# Substitutions in a minibinder against methylated DNA-protein cysteine methyltransferase

The target was methylated DNA-protein cysteine methyltransferase.

Target sequence: MANEDKKDFNAMLNNPKDMPKFQKVTDPGTIEKYGGDAMYFAPPADYDQIMRQVPFGKVTTVGDIREFLAKESGGDFTEPITAGIFVSIAAWASEQRETDKTPYWRTLKAGGELNPKYPGGVEAQKEKLEAEGHTITARGRKNLRYYVRDYEDALFPLKWE

Starting binder sequence: MLFVLYVPFESEEEKKEYEKKLKLLLKKLMKENGLKISYKILKEHYPYFDVLGLKIFKVIFENIDEIDEEEMADYIEDYLEDNGVPVEKEEE

Structure prediction before any mutation:
């Protein structure tokens, strides 16, 4: 029986719509922040492809993926809101597949923060990262946020060579 | 001082529901914590989102009467998510 409330994340992952593309930004604050006006949009599948390259015991950040995509495309920056949405799509699409998994738990938010939007929440991501040798710390007073300690020592250099 | 959240939605009905819930939750948060929070909800002022078919409305928090704005911004984000309003931020 089909459940119309369920999302097909693999369909979303593999639907590029009109991406990849560039758009010229006109907002002066954005241009100053990123040093240019050439904004790149990468489709979800491109994020997934990069996330798959991170090996056991290493990590990356959404920010590093964004920088890599900007450099690869020749743009000034990669659009930062779709980045978060698209890595989440890749994570949930992986959970909907029986094989060909994406090791999405190795892709962190800024500062090495765990992503509560991944399948199973921060607890599941923590378990996967600990199994790979990482130490997870908690920060905050009322609302705890979780981080990979010294994540910079485990960063994987993203390359296409 | 200022921070921005984005709320993704799939339909106009869902957008209206998220806007209504967000306003009620922020009002409750301000009352429960004795805070004064100034914010604006902006719709579709980024045309490039329309081209992608990505439906997001933007919430700009202009003034929070709190010393540690970063902690409060994190609290607001988590509060909205925990209460059924999905939020996204610009990934650094």
């Amino acid at each position: 029986m089909a459940n119309e409330d369920k999302k097909d994340f693999n369909a979303m992952l593999n639907n590029p719509k009109d991406m990849p593309k560039f758009q010229k930004v006109t907002d002066p604050g954005t241009i100053e922040k990123y040093g240019g006006d050439a904004m790149y949009f990468a489709p979800p599948a491109d994020y997934d492809q990069i996330m798959r390259q991170v090996p056991f015991g290493k990590v990356t950040t959404v920010g590093d993926i964004r920088e890599f995509l900007a450099k690869e495309s020749g743009g000034d920056f990669t659009e930062p809101i779709t980045a978060g949405i698209f890595v989440s799509i890749a994570a949930w699409a992986s959970e909907q597949r029986e094989t060909d998994k994406t090791p999405y738990w190795r892709t962190l938010k800024a500062g090495g923060e765990l992503n509560p939007k991944y399948p199973g929440g921060v607890e599941a991501q923590k378990e996967k990262l600990e199994a790979e040798g990482h130490t997870i710390t908690a920060r905050g007073r009322k609302n705890l946020r979780y981080y990979v300690r010294d994540y910079e020592d485990a960063l994987f250099p993203l390359k296409w060579e | 001082m200022l921070f921005v959240l984005y709320v993704p939605f799939e339909s106009e009905e869902e957008k209206k529901e998220y806007e209504k819930k967000l306003k009620l939750l922020l009002k409750k948060l301000m009352k429960e914590n004795g805070l004064k929070i100034s914010y604006k909800i902006l719709k579709e002022h980024y045309p490039y989102f329309d081209v992608l078919g990505l439906k997001i409305f933007k919430v700009i928090f202009e003034n929070i009467d709190e010393i540690d704005e970063e902690e409060m911004a994190d609290y607001i984000e988590d509060y909205l998510e925990d209460n059924g309003v999905p939020v996204e931020k610009e990934e650094e």

All structures and outcomes described here were computed predictions, and none was confirmed by experiment.

1. Y75F removed the hydroxyl from Tyr75, which lay in the binder's third helix against the target's Asn143. Predicted binding was essentially unchanged, so the parent sequence was kept. Phe75 still rested on Asn143, and the binder's Glu71 gained a contact with the target's Lys142. The ring alone seemed sufficient for this contact with Asn143.

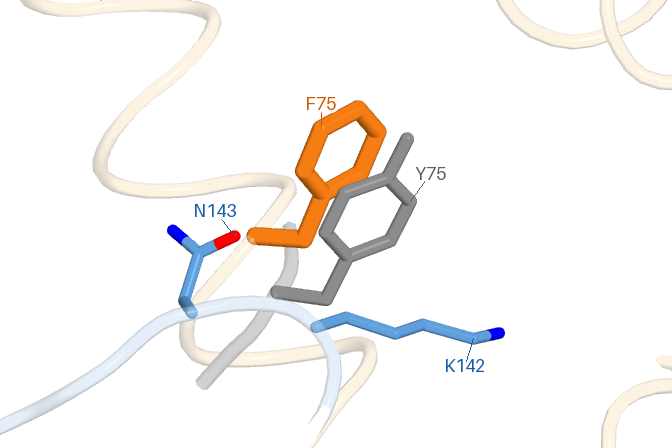
Y75F, with the old side chain in gray, the new one in orange, and target residues Lys142 and Asn143 in blue. The close-ups each come from a single predicted structure, whose polar contacts are dashed; the text follows the consensus of the predictions, so the two can differ.

2. D74K and E91K reversed two charges. Asp74, in the third helix, met the target's Arg145 through packing, a backbone hydrogen bond and a salt bridge. Glu91, in the C-terminal loop, lay against the target's Val62, Ala83 and Gly84, made backbone hydrogen bonds with Arg66 and Pro80, and formed a salt bridge with Lys109. The variant scored below the parent sequence and was dropped. Lys74 kept only the packing, while Lys91 merely grazed the target's Lys33. Placing lysines near positive target residues probably cost more than a few new contacts elsewhere could repay, though the two effects could not be separated.

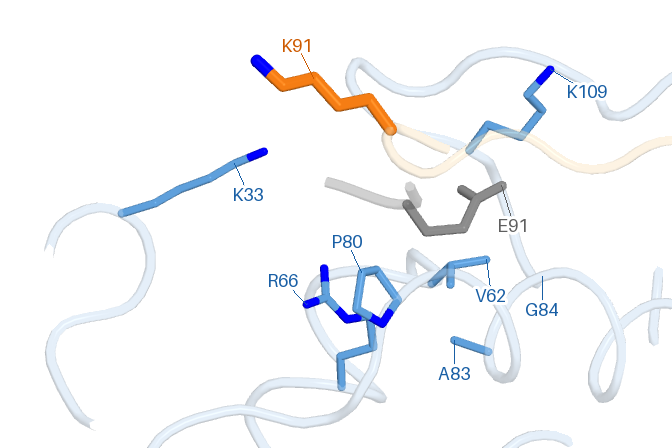
E91K with target residues Lys33, Val62, Arg66, Pro80, Ala83, Gly84 and Lys109.

3. V51I enlarged a valine in the second helix that only brushed the target's Asp18 and Lys21. The substitution was predicted to be tolerated, without benefit, and was not adopted. Ile51 reached the target's Lys17 and Met19, but the binder's Leu52 lost contact with the target's Phe41, so one contact may have been traded for another.

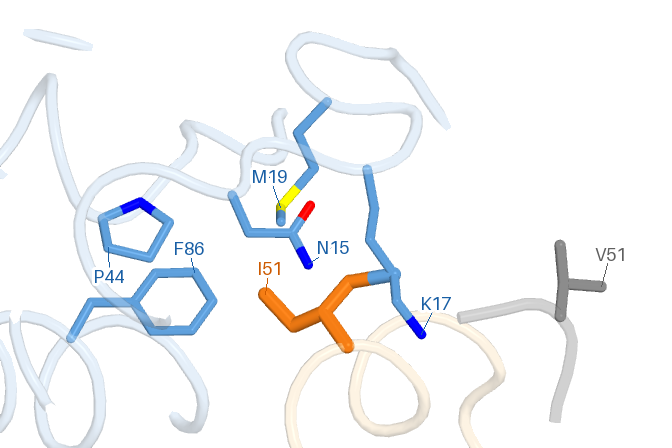
V51I, with the old binder laid onto the new pose, and target residues Asn15, Lys17, Met19, Pro44 and Phe86.

4. G53Y and E91Y put tyrosines in two loops. Gly53 had slight contact with the target's Lys17, and Glu91 held the salt bridge to the target's Lys109. Predicted binding was weaker, and the parent sequence stayed. Tyr53 settled against the target's Lys17 and Asp18. Tyr91 preserved both backbone hydrogen bonds and touched the target's Val62, Gly84 and Lys109, but could form no salt bridge. The missing charge was a plausible cause, as was the loss of a flexible glycine.

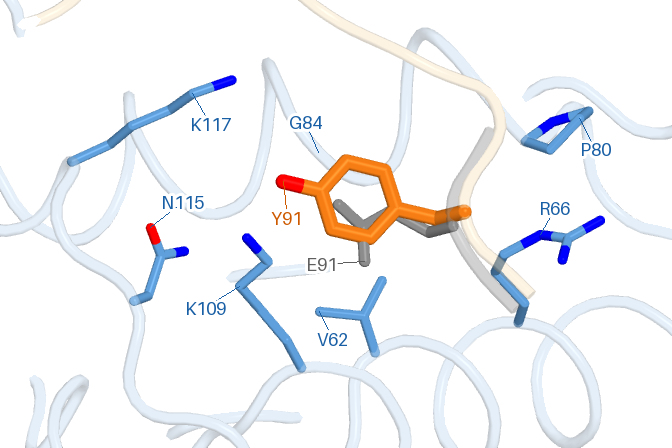
E91Y with target residues Val62, Arg66, Pro80, Gly84, Lys109, Asn115 and Lys117.

5. L54I altered a loop leucine resting on the target's Ile85, and E91R replaced the glutamate paired with the target's Lys109. Together they were expected to reduce affinity and were discarded. Ile54 maintained its contact, whereas Arg91 found no lasting partner. Every variant lacking Glu91 had fared worse, which suggested a preference for an acid there, although each also carried another substitution.

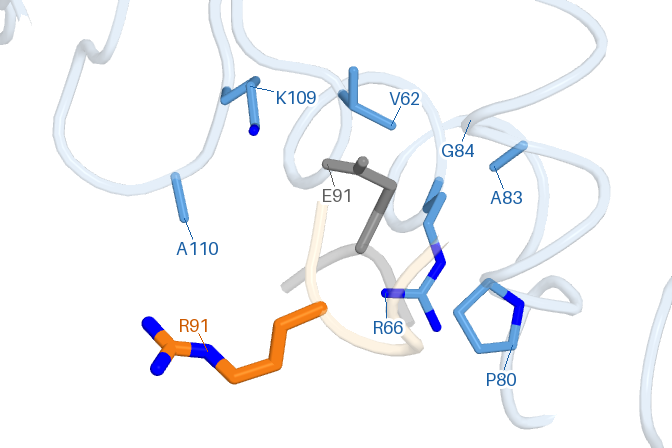
E91R with target residues Val62, Arg66, Pro80, Ala83, Gly84, Lys109 and Ala110.

6. I67V shortened a loop residue that had no stable target contact, and D74N neutralized the aspartate paired with the target's Arg145. The pair was predicted to strengthen binding, and this variant became the parent sequence. Val67 also lacked a stable contact. Asn74 gave up the salt bridge but retained its packing and backbone hydrogen bond. The binder's Glu71 gained a hydrogen bond to the backbone of the target's Asn143, and the binder's Lys89 no longer sat near the like-charged Arg145. These indirect changes may have supplied the gain, but neither substitution could be credited alone.

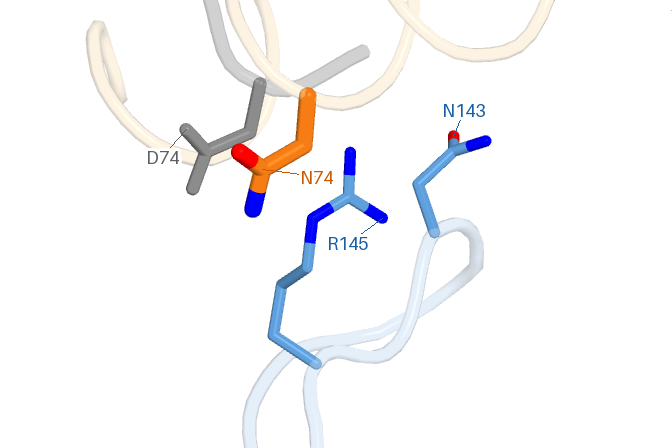
D74N with target residues Asn143 and Arg145.

7. Y6I replaced a first-strand tyrosine lying against the target's Ile81, while E77D shortened a third-helix glutamate that formed a salt bridge with the target's Arg145. This combination was predicted to be damaging and was not retained. Ile6 and Asp77 kept those same interactions, so the contacts did not explain the result.

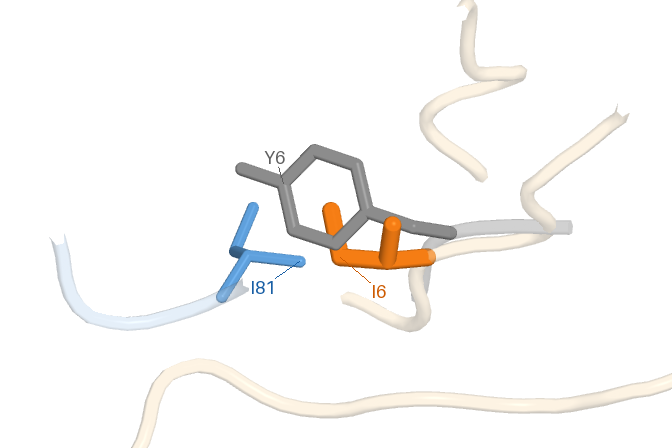
Y6I with the target's Ile81.

8. E10W placed a large aromatic residue in a loop where Glu10 had formed a salt bridge with the target's Lys7. The variant scored about level with the parent sequence, which remained in place. Trp10 lay against the target's Lys7 and Met12, and contacts shifted around the binder's Val51 and Leu52. The added packing perhaps balanced the lost charge pair.

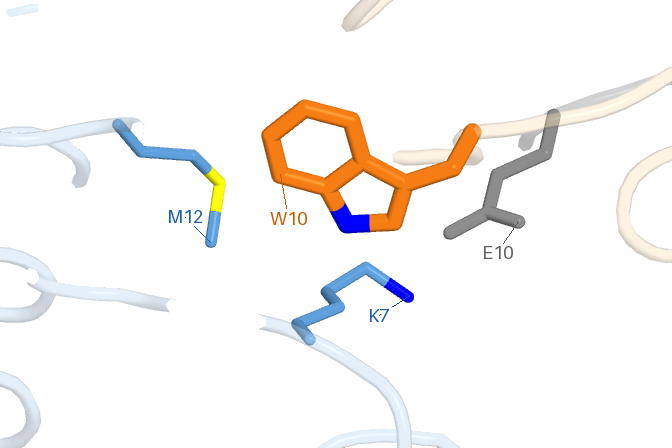
E10W with target residues Lys7 and Met12.

9. V87Q changed a valine in the C-terminal loop whose backbone made a hydrogen bond to the target's Lys117. Expected affinity hardly moved, and the valine was kept. Gln87 made the same bond, as suits an interaction that uses no binder side-chain atoms. The salt bridge between the binder's Glu81 and Lys117 disappeared at little apparent cost.

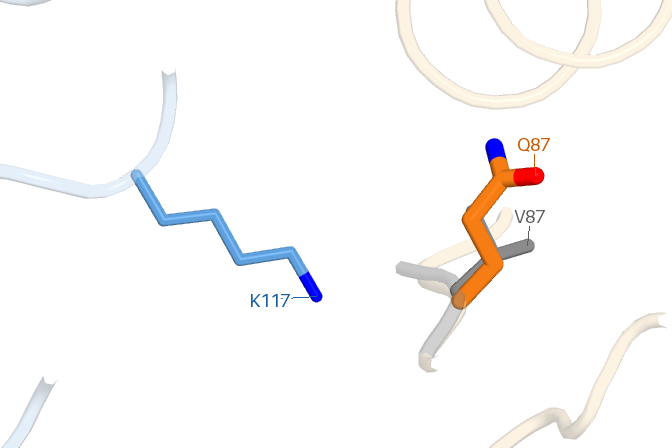
V87Q with the target's Lys117.

10. E92D shortened the binder's terminal glutamate, a salt-bridge partner of the target's Lys33. Predicted binding stayed much the same, and so the parent sequence was retained. Asp92 still paired with Lys33, presumably because a mobile chain end could accommodate the shorter reach.

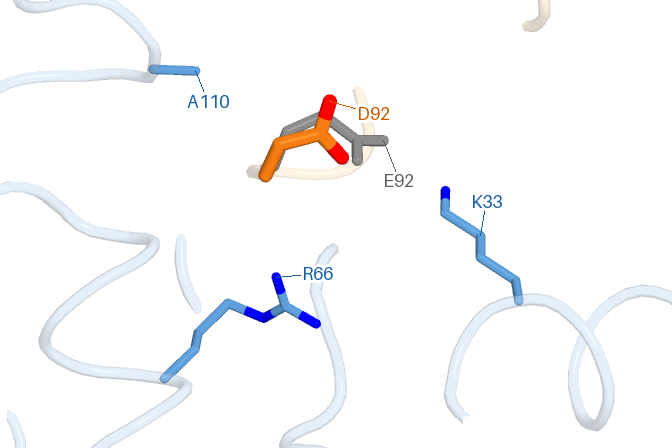
E92D with target residues Lys33, Arg66 and Ala110.

11. P86L and E92F both fell in the C-terminal loop. Pro86 had no persistent target contact, and Glu92 paired with the target's Lys33. The variant scored far below the parent sequence and was rejected. It could not be placed reliably on the target, leaving no contacts to interpret. Losing the proline may have loosened the loop, or a hydrophobic ring may have been unsuitable at the chain end, but both ideas were speculative.

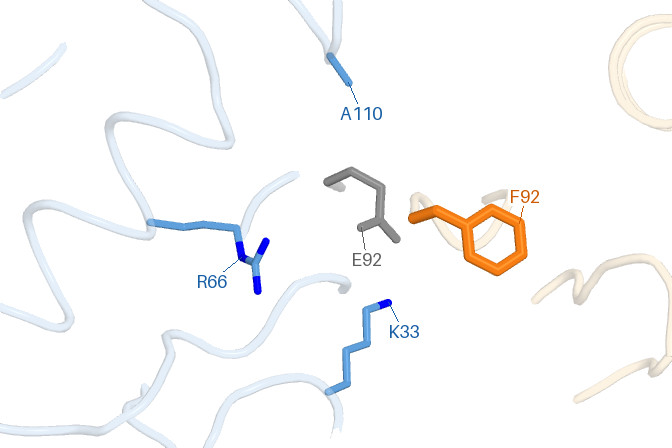
E92F, with the variant laid onto the earlier design's pose, and target residues Lys33, Arg66 and Ala110.

12. I41K changed a second-strand residue with no regular target partner. E88L replaced a loop glutamate that touched the target's Ile85 and formed a salt bridge with its Lys117. The pair was predicted to be tolerated but was not carried forward. Lys41 found no partner either, while Leu88 contacted the target's Ile81 and Ile85, and several second-helix contacts were exchanged. Hydrophobic packing may have compensated for the salt bridge.

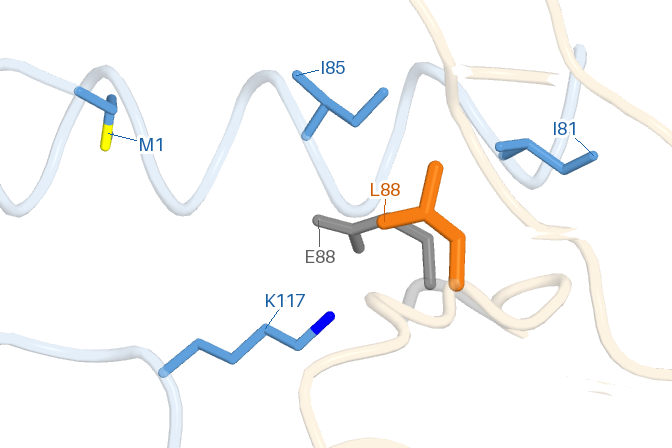
E88L with target residues Met1, Ile81, Ile85 and Lys117.

13. F49H and N74L affected the second and third helices. Phe49 had rested on the target's Glu79, Ile81 and Thr82, and Asn74 on its Arg145. These substitutions were predicted to weaken binding and were set aside. His49 made no sustained contact, whereas Leu74 kept both the packing and the backbone hydrogen bond. The more polar histidine was therefore the likelier cause, though an effect of the leucine was not excluded.

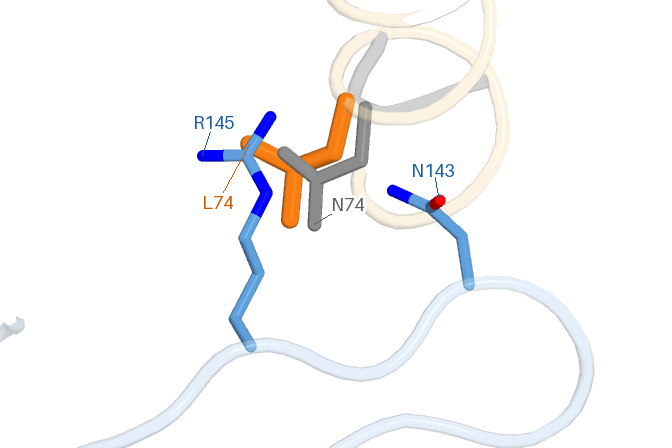
N74L with target residues Asn143 and Arg145.

14. F49V, on its own, exchanged the ring that touched the target's Glu79, Ile81 and Thr82 for a small branched side chain. There was no clear change in predicted binding, and Phe49 was kept. Val49 reached only Thr82. The binder's Tyr48 and Leu52 also lost contacts, but its Val51 gained the target's Met19 and Phe86. This helix apparently could repack around a smaller nonpolar residue.

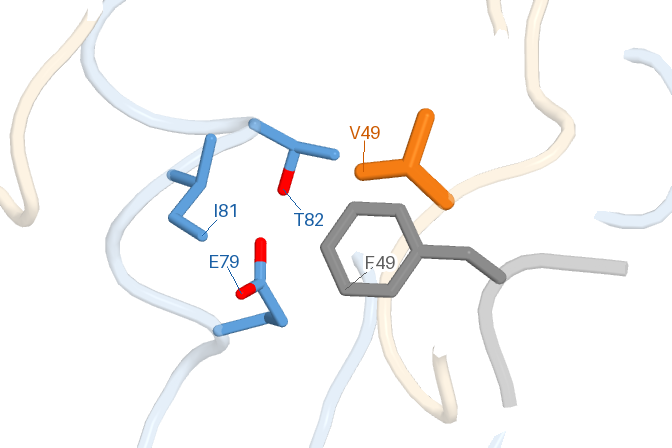
F49V with target residues Glu79, Ile81 and Thr82.

15. E88F put an aromatic ring in place of the loop glutamate that contacted the target's Ile85 and Lys117. The substitution was expected to enhance affinity, and it joined I67V and D74N in the parent sequence. Phe88 nestled among the target's Met1, Gly84, Ile85, Ser88 and Lys117. The binder's Pro8, Glu10 and Tyr18 gained contacts with the target's Ile85, Met12 and Asn3, respectively, while its Asp78 lost a hydrogen bond to the target's Asn143. The broad ring probably covered this surface more fully than leucine had.

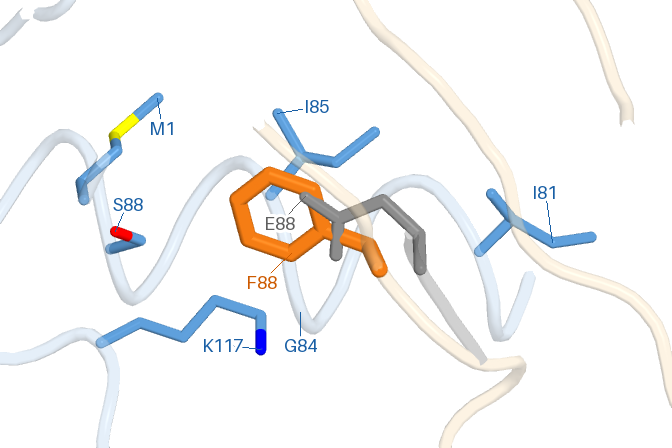
E88F with target residues Met1, Ile81, Gly84, Ile85, Ser88 and Lys117.

16. Y18S truncated a first-helix tyrosine that made hydrogen bonds to the target's Asn3 and Lys7. Predicted binding was weaker, so Tyr18 stayed. Ser18 had no stable target contact, and the binder's Pro8, Glu10 and Leu52 each lost packing, although Asp78 regained its hydrogen bond. Serine also has a hydroxyl, but it was probably too short to reach the same partners.

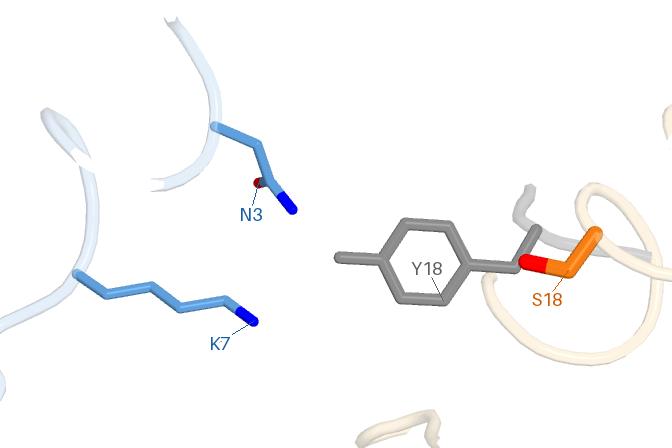
Y18S with target residues Asn3 and Lys7.

17. E81D shortened a third-helix glutamate that lay against the target's Met1, Ala2 and Lys117 and made a hydrogen bond to the Ala2 backbone. E92N changed the terminal residue, whose backbone now bonded to the target's Arg66. The variant scored close to the parent sequence and did not replace it. Both new residues only skimmed the target, and the binder's Lys89 again approached the target's Arg145. The contacts did not explain the even result, unless those lost had contributed little.

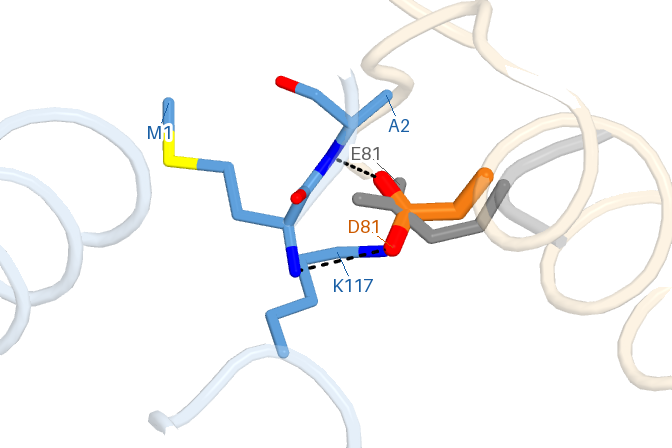
E81D with target residues Met1, Ala2 and Lys117.

18. Y46P introduced proline at a loop position where tyrosine had only glancing contact with the target's Ile81. It was predicted to be neutral, and the parent sequence was kept. Pro46 had no consistent target contact, suggesting that this position was peripheral and that the loop accepted a stiffer backbone.

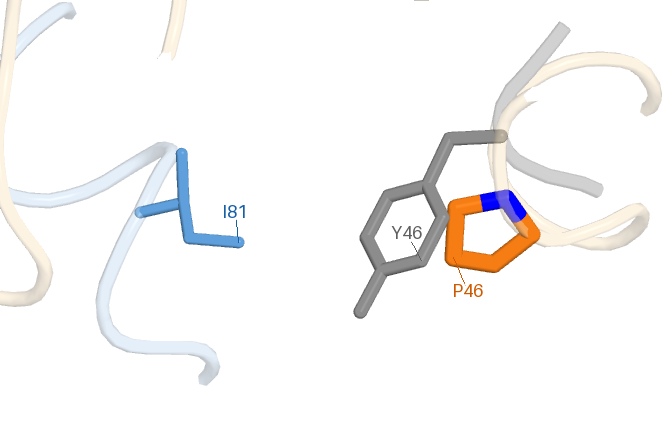
Y46P with the target's Ile81.

The best design overall was variant 15, carrying I67V, D74N and E88F. Its predicted binding was far stronger than that of the starting binder, and its interface was modelled with confidence.

Final binder sequence: MLFVLYVPFESEEEKKEYEKKLKLLLKKLMKENGLKISYKILKEHYPYFDVLGLKIFKVIFENIDEVDEEEMANYIEDYLEDNGVPVFKEEE

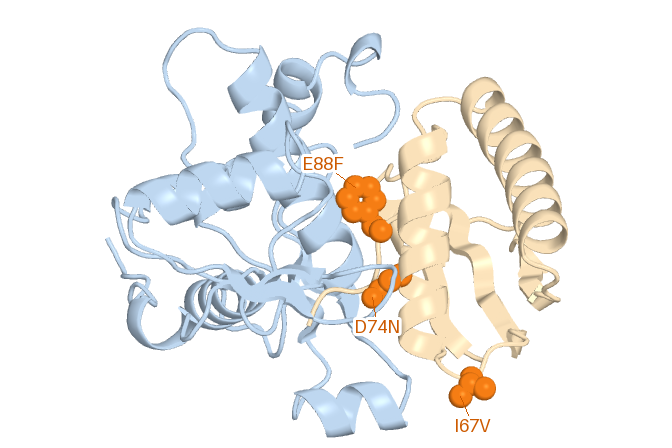
The final complex, with the target in pale blue, the binder in pale orange, and side chains that differ from the start as orange spheres.

For this target, the predictions favored a C-terminal binder loop that combined an aromatic residue with an acidic one. Phenylalanine at position 88, against the target helix around Ile85, was the only gain traced to a single substitution. Glutamate appeared preferred at position 91, where it paired with the target's Lys109 while its backbone bonded to the target's Arg66 and Pro80.

Nonpolar and aromatic side chains carried much of the remaining interface. The binder's Tyr6, Pro8, Phe49 and Ile56 covered the target's Ile81 and Ile85, while its Tyr48, Leu52 and Leu54 gathered around the target's Phe41. Position 49 also accepted valine, and position 18 favored the long reach of tyrosine toward the target's Asn3 and Lys7. Along the target's Arg141 to Arg145, the favored binder surface was acidic at positions 68, 71, 77 and 78, with a neutral Asn74 that arrived together with Val67.

The predictions argued against serine at binder position 18. Less certainly, because these substitutions came in pairs, they also argued against replacing Glu91, placing histidine at position 49, and combining Y6I with E77D. The combination they disfavored most was P86L with E92F.